# A nanobody against an Oryzias CARD domain-containing protein

Target, a CARD domain-containing protein from Oryzias: MSAKKALKKCLQSLSSDEFNAFISELLDREGEPRVYKNQVEGKGVIEVTNVMVNVFSERNVLSVAVEVLREANLGGFADQLAASAPVSAPVPAPVASGPAPSNPAPSPGGSLSAKEFVEKYKMELIKRLTDTDPLFDLLLHHKVLSGHSYSEFKALPTDRGRMSKLLMGPYLKSKATCEIFYNFLKEEQPFLIDELLEN

Starting nanobody, numbered sequentially along the chain: QLQLVESGGGLVQPGGSLRLSCEASGFTVRISATYWYRQAPGKQRELVAFIYRDGKRSYADSVKGRFTISRDNAKNTVYLQMNSLRPEDTAIYYCAKYAYGRRGSKFYWGKGTPVTVSS

Modelled complex:
Amino acid sequence: MSAKKALKKCLQSLSSDEFNAFISELLDREGEPRVYKNQVEGKGVIEVTNVMVNVFSERNVLSVAVEVLREANLGGFADQLAASAPVSAPVPAPVASGPAPSNPAPSPGGSLSAKEFVEKYKMELIKRLTDTDPLFDLLLHHKVLSGHSYSEFKALPTDRGRMSKLLMGPYLKSKATCEIFYNFLKEEQPFLIDELLEN
Amino acid sequence: QLQLVESGGGLVQPGGSLRLSCEASGFTVRISATYWYRQAPGKQRELVAFIYRDGKRSYADSVKGRFTISRDNAKNTVYLQMNSLRPEDTAIYYCAKYAYGRRGSKFYWGKGTPVTVSS
Repeated sequence: MSAKKALKKCLQSLSSDEFNAFISELLDREGEPRVYKNQVEGKGVIEVTNVMVNVFSERNVLSVAVEVLREANLGGFADQLAASAPVSAPVPAPVASGPAPSNPAPSPGGSLSAKEFVEKYKMELIKRLTDTDPLFDLLLHHKVLSGHSYSEFKALPTDRGRMSKLLMGPYLKSKATCEIFYNFLKEEQPFLIDELLEN
Repeated sequence: QLQLVESGGGLVQPGGSLRLSCEASGFTVRISATYWYRQAPGKQRELVAFIYRDGKRSYADSVKGRFTISRDNAKNTVYLQMNSLRPEDTAIYYCAKYAYGRRGSKFYWGKGTPVTVSS
């Protein structure tokens, strides 16, 4: 079932009061992308579903909806929606000595390798990535960073300083290291990824 | 409210096994990453294992082949099965979740569950 159909079915099951609570929490959502009051005021389930898919994309809309349902104290509906959501196609595990998979499906038009992505969007990533502590823990976990380098990054006071040092330095030079970085962004910063790829 | 509650720690002999549980509320483990960290006495906290929403798993080299992360979507719980335990696995184990949303991006931690491996 598509993400759009799953969202529509979930919102159709809400009472009027529950739907209003969902809309209130949706509008209280901070950051970009966001839904604005004039896009959803006075609109029913079908229109709100369409707005959310347009704003958040098919890829991300269910994650947003689940979060909003939980914030609205609608955890039972959030659990049902999450259970009915299609699992994202897995990124295949690397085979021994094989390249990172490019084969789950051909990605038409604009498919970038992780290395090409990092090089193309380096300056935007420096400017826009925030809350980078989990990224650096992950880079240490995968031994992209030594313990010494990790400590030096963690001593830097700003996300911009950390990202500048990371992306301008020698740390993400291989296909494998760029894939580690890219996969983290897909998991934890999907709206940034979508926005960058649209440009 | 995002909460993470770890359980299943205890005292175990070297070579033994433990299964840690992380019960989540305020987010859904099926569509979100969950991370296991540990902190040994006097050491920095380290990432031990994680599972992404697509089911991709990763392990620190020190535990690879001995630890297995899994999740039970019906119970909204993530597990860390720890086999062939060694004294150097002694630590407080934490599950964690990175949350991006209206409260900004934040890394949430449970209270931790202690594991002691000694003869």

Every structure and binding effect described here is a computer prediction rather than a measurement.

## The CDR3 tip with CDR1 and CDR2

There is reason to expect that R102F+R103Y makes binding to the target much weaker. In the starting design, binder R102 in CDR3 forms salt bridges with target E25 and E71 and rests against E30, which binder R103 only grazes. Aromatic rings remove both positive charges beside this acidic patch. That may be the cost, but the variant cannot be placed reliably, and neither mutation can be blamed alone.

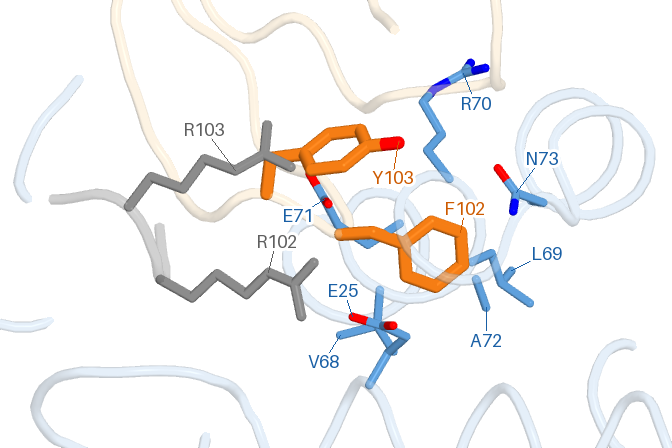
R102F+R103Y overlaid on the earlier pose near target E25, R70 and E71, with old side chains gray, new ones orange and target residues blue. These views use one predicted model apiece and draw its polar contacts as dashes; the text goes by what most predictions agree on, which may be fewer bonds.

For I31F+R102L, predicted binding is far weaker than that of the running best, still the starting design. Binder I31 in CDR1 lies against target V66, where phenylalanine may be too bulky, and leucine at binder position 102 cannot form salt bridges. No dependable pose emerges to distinguish these explanations.

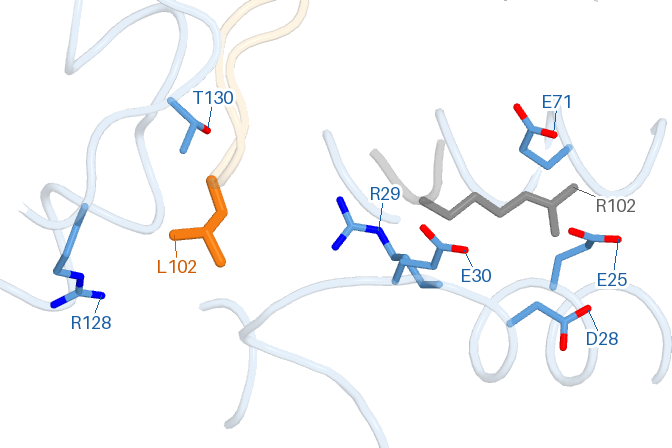
R102L overlaid on the earlier pose near target E25, E30 and E71.

Under Y52W+R102P, interaction with the target is predicted to be favoured, and this variant becomes the running best. In CDR2, binder W52 keeps the tyrosine's contacts with target N183 and E187, and its larger ring also reaches F184. Binder P102 has no stable partner, so the arginine's salt bridges are evidently dispensable here. As the pose shifts, binder Y98 gains a hydrogen bond to the backbone of target T130, while binder A33 and L47 lose backbone hydrogen bonds to target E187 and H141. Broader aromatic packing, a stiffer CDR3 or both could account for the gain.

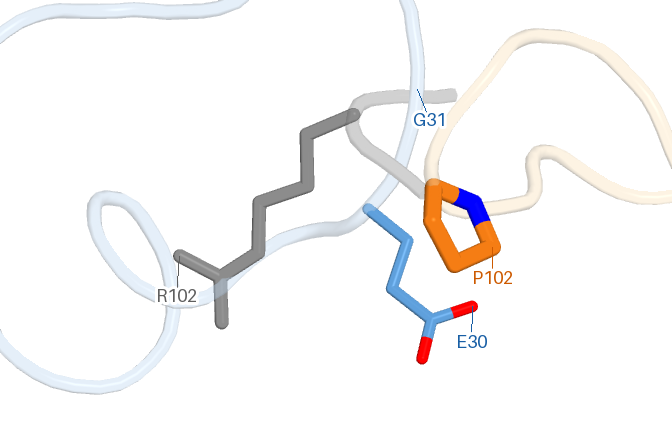
R102P near target E30 and G31, with the old binder overlaid on the new pose.

We can expect A33G to make binding stronger, and it joins the running best. Alanine at this CDR1 position simply leans on target E187, whereas glycine hydrogen-bonds through its backbone to both E187 and E188. Removing the methyl group probably lets the main chain come closer. The binder also repositions: its F27 meets target I23 and L27, its V29 meets target F19, and its Y98 loses the bond to target T130.

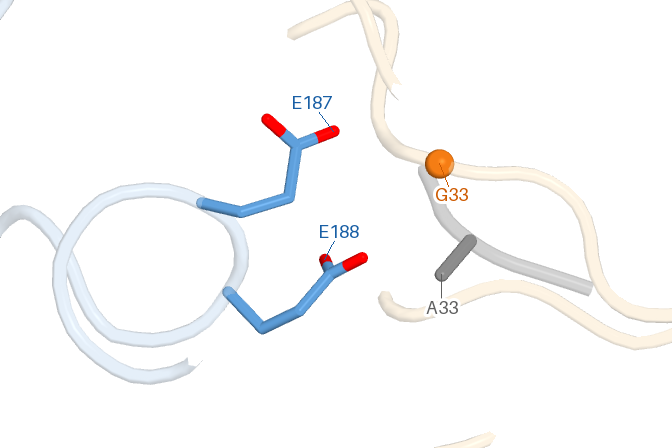
A33G beside target E187 and E188.

## The middle of CDR3

The G101R variant is assessed next, and its computed binding is weaker than that of the running best. Binder G101 only brushes target S15, S16 and F191, while arginine forms a salt bridge with target E67. However, the pose moves, and binder F27 and V29 leave target I23, L27 and F19. The new charge pair apparently does not repay the lost hydrophobic packing.

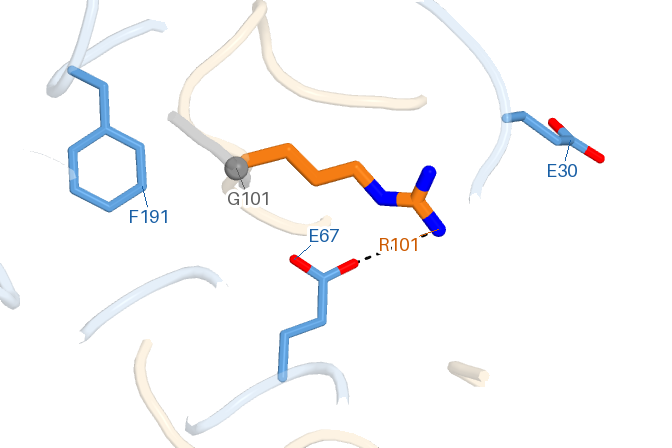
G101R near target E30, E67 and F191, with the old binder overlaid on the new pose.

Under R103P, the modelled interaction is strongly disfavoured. In the running best, binder R103 lies along target S13, L14 and S15, hydrogen-bonds to the backbone of the first two, and forms a salt bridge with target E18. Proline has neither the charge nor a backbone NH, and it restricts the loop's shape. Any of these could explain why the variant finds no convincing pose.

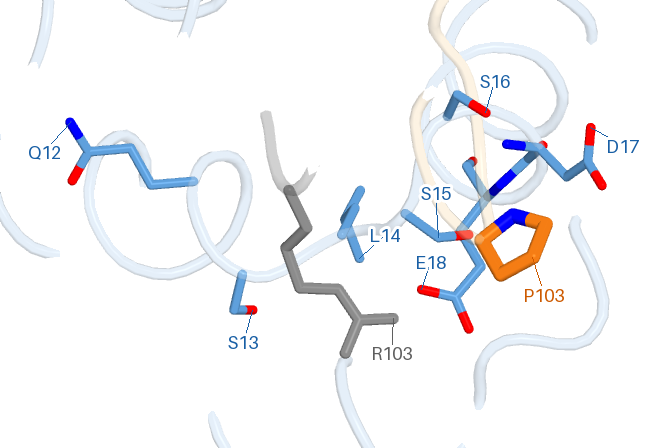
R103P overlaid on the earlier pose near target S13, L14, S15 and E18.

## CDR1 and CDR2 around target E187 and E188

W52E+Y108N is expected to make binding much weaker. Binder W52 sits among target L138, N183, F184 and E187, and binder Y108 in CDR3 hydrogen-bonds to target D17. Glutamate replaces a broad ring with a negative charge beside target E187, while asparagine may be too short to reach D17. Both are plausible costs, though the variant's placement is uncertain.

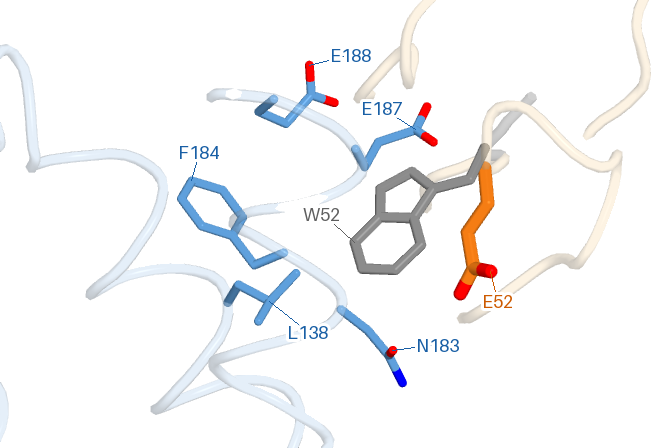
W52E overlaid on the earlier pose near target L138, F184 and E187.

For R30L+Y35T in CDR1, predicted binding falls far below that of the running best. Binder R30 touches target G42, and binder Y35 both lies against target E188 and hydrogen-bonds to it. Threonine keeps a hydroxyl but probably lacks the reach. Without a reliable pose or separate variants, its effect cannot be told from that of losing the arginine.

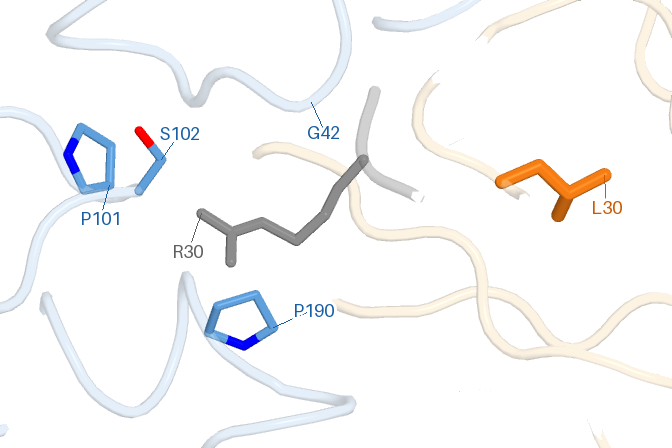
R30L overlaid on the earlier pose near target G42 and P190.

With R53E, interaction is predicted to be heavily disfavoured. Binder R53 in CDR2 forms a salt bridge with target E187 and hydrogen-bonds to the backbone of target K186 and E187. The variant has no well-defined pose, but this single mutation isolates the position. The likely cause is charge reversal, which turns attraction to target E187 into repulsion.

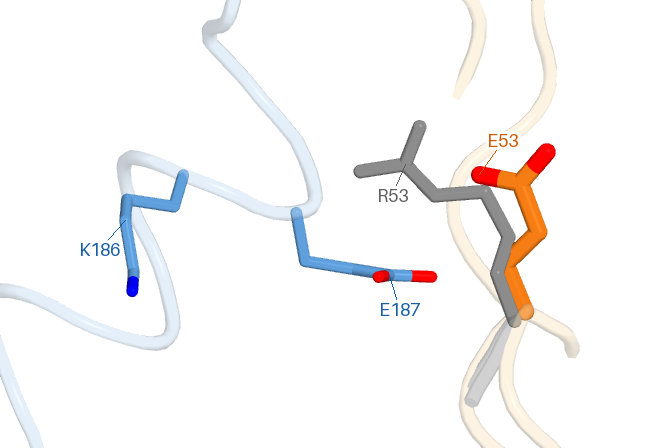
R53E overlaid on the earlier pose beside target K186 and E187.

There is reason to expect that F27M+W52H weakens binding greatly. Binder F27 in CDR1 nestles against target I23, L27 and K37, and methionine trades its flat ring for a flexible chain. Histidine is smaller and more polar than tryptophan, so it may cover target L138 and F184 poorly. No trustworthy pose shows which loss matters more.

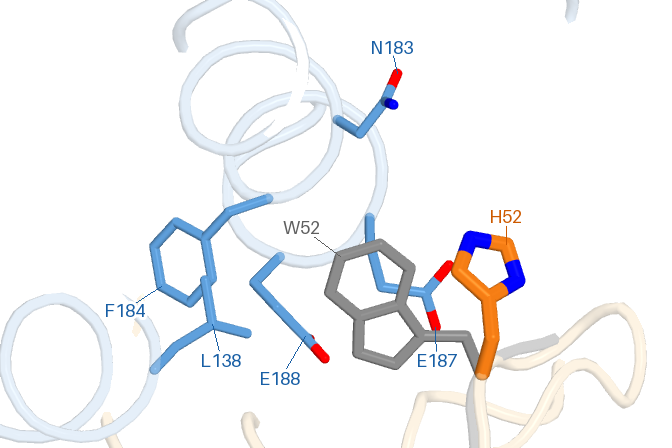
W52H overlaid on the earlier pose near target L138, N183, F184 and E187.

In the case of G33K+R53P, computed binding is far weaker than that of the running best. Both original residues hydrogen-bond to target E187 through their backbones. Lysine's charge might seem to suit this acidic site, but its bulk probably prevents glycine's close approach. Proline, meanwhile, removes arginine's charge and backbone NH. These remain inferences, since the variant cannot be positioned with confidence.

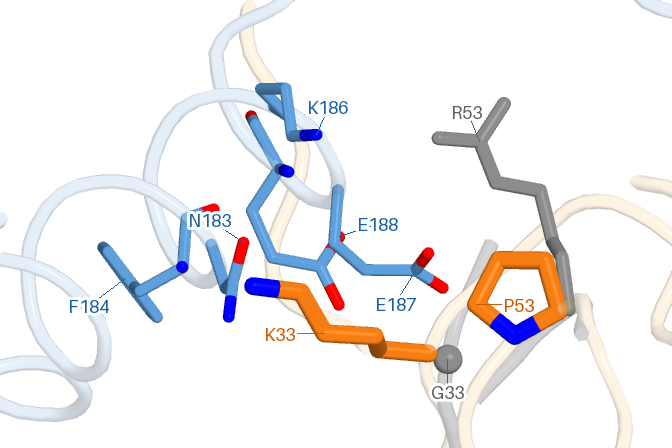
G33K+R53P overlaid on the earlier pose near target K186, E187 and E188.

## CDR3 and its neighbouring loops

Under G101L+P102R, the modelled interaction is strongly disfavoured. Although binder P102 had no stable partner when introduced, in the running best it sits against target Q12, F19, V45 and F191. Neither new residue makes a lasting contact, and the shifted binder loses the hydrophobic contacts that its F27 and V29 had gained. A compact, rigid proline may suit this largely nonpolar site better than arginine, though the leucine could also contribute.

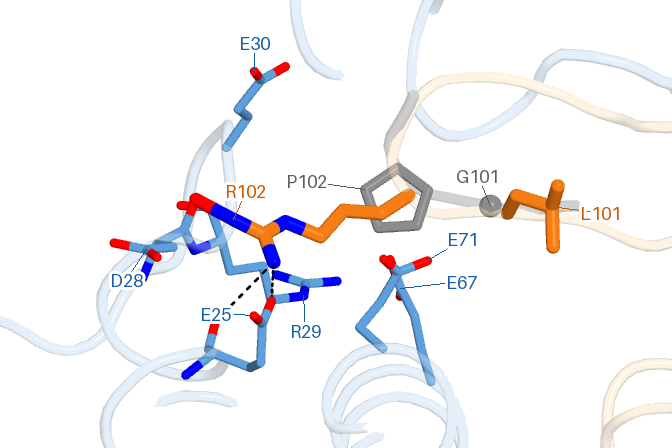
G101L+P102R near target E25, E30, E67 and E71, with the old binder overlaid on the new pose.

S58D+P102N can be expected to make binding much weaker. In CDR2, binder S58 hydrogen-bonds to target H141, whereas aspartate bonds to H142 instead. Binder N102 keeps none of proline's packing. In the altered pose, binder Y35 gains contact with target P134 and L138, and binder F107 with target D131, but binder F27 and V29 again leave target I23, L27 and F19. The result fits a preference for proline without proving it, as both positions change.

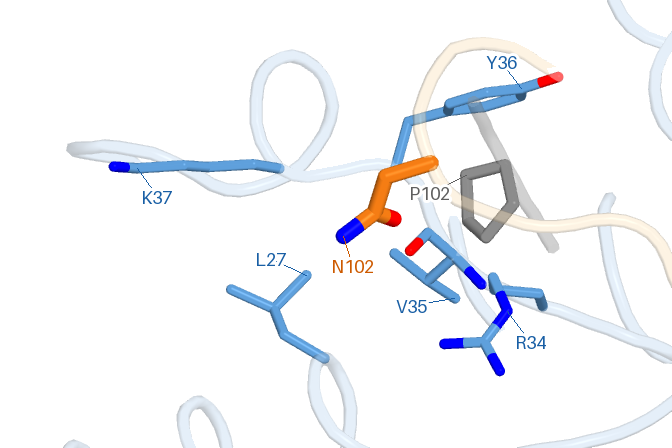
P102N near target L27, R34, Y36 and K37, with the old binder overlaid on the new pose.

For S32G+G101R, predicted binding is far stronger than that of the running best, which it replaces. Local contacts do not explain this: binder position 32 in CDR1 only skims target E187 and E188 before and after, and binder R101 lies near the like charge of target R70. The pose changes, however. Binder F27 and V29 give up target I23, L27 and F19, while binder T28 gains a backbone hydrogen bond to target D79 and binder I31 settles against target D79 and A83.

G101R alone was unfavourable in the same background, so S32G makes the difference when arginine is present, perhaps by letting CDR1 flex into a new arrangement. Whether S32G would help alone is unknown.

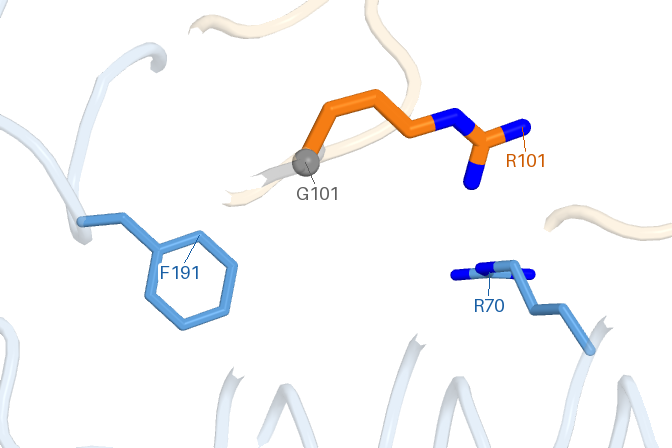
G101R near target R70 and F191, with the old binder overlaid on the new pose.

With G26A+S105G, interaction is predicted to be sharply disfavoured. Binder S105 in CDR3 hydrogen-bonds to the backbone of target E188 and, through its own backbone, to target Q189; glycine keeps neither bond. In CDR1, binder G26 grazes target R70 and D79, while alanine finds no steady partner. The shifted pose adds hydrogen bonds from binder R53 and Y98 to target E187 and Q189, but binder T28 and I31 lose their hold on target D79 and A83. Either mutation could be responsible.

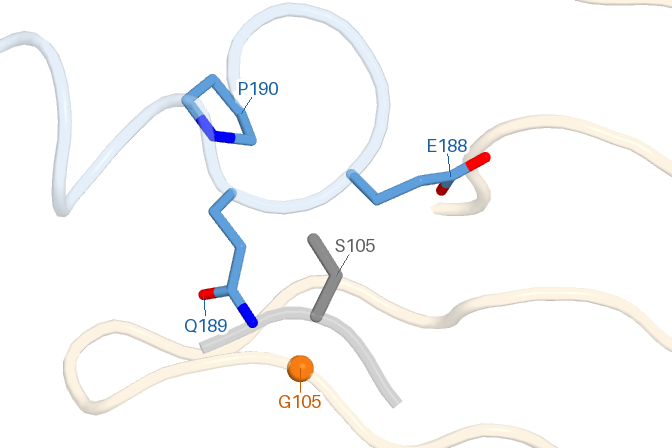
S105G beside target E188, Q189 and P190.

## CDR2 at target L138 and H141

There is reason to expect that F50T makes binding weaker. Binder F50 lies against target L138 and H141, whereas the shorter threonine scarcely reaches L138. Binder Y35 and L47 pick up contact with that leucine, but apparently cannot replace the aromatic ring.

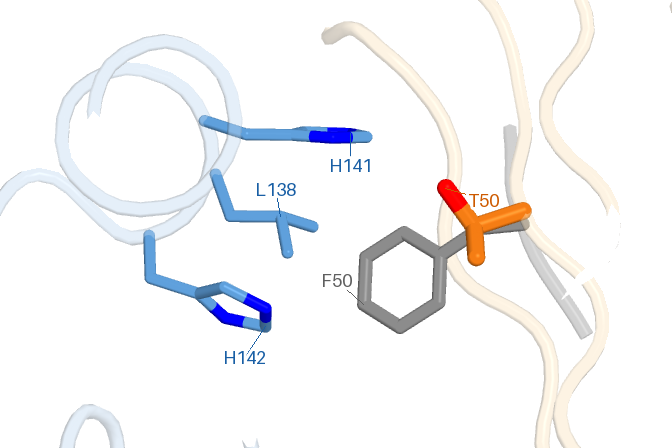
F50T beside target L138, H141 and H142.

## The interface as a whole

The best design overall carries S32G+A33G+Y52W+G101R+R102P and is predicted to bind far more strongly than the starting nanobody.

Its sequence: QLQLVESGGGLVQPGGSLRLSCEASGFTVRIGGTYWYRQAPGKQRELVAFIWRDGKRSYADSVKGRFTISRDNAKNTVYLQMNSLRPEDTAIYYCAKYAYRPRGSKFYWGKGTPVTVSS

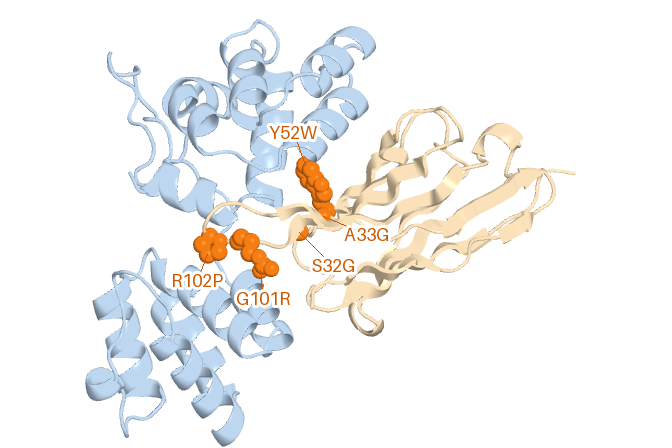
The whole final complex, with the target pale blue, the binder pale orange and side chains that differ from the start as orange spheres.

The predictions favour a binder built around target E187 and E188. Glycine at binder position 33 offers them backbone hydrogen bonds, R53 supplies a positive charge, and Y35, Y100 and S105 add further hydrogen bonds. Large aromatics suit the adjoining surfaces, with binder W52 against target F184 and binder F50 against target L138 and H141. Along the target helix bearing those last two residues, binder Y98 and F107 cover P134, binder Y37 and S58 bond to D137 and H141, and binder D61 pairs with K143 just beyond it.

The predictions also favour keeping binder G32 and R101 together, in a pose where binder T28 and I31 meet target D79 and binder P102 rests on target S63, E67 and F191. Single mutations argue against an acid at binder position 53, a small polar residue at 50 and even a methyl group at 33, as well as proline at 103 in the earlier pose. Paired mutations suggest, less directly, that a design should avoid shrinking binder Y35 or W52 and avoid replacing P102 or S105.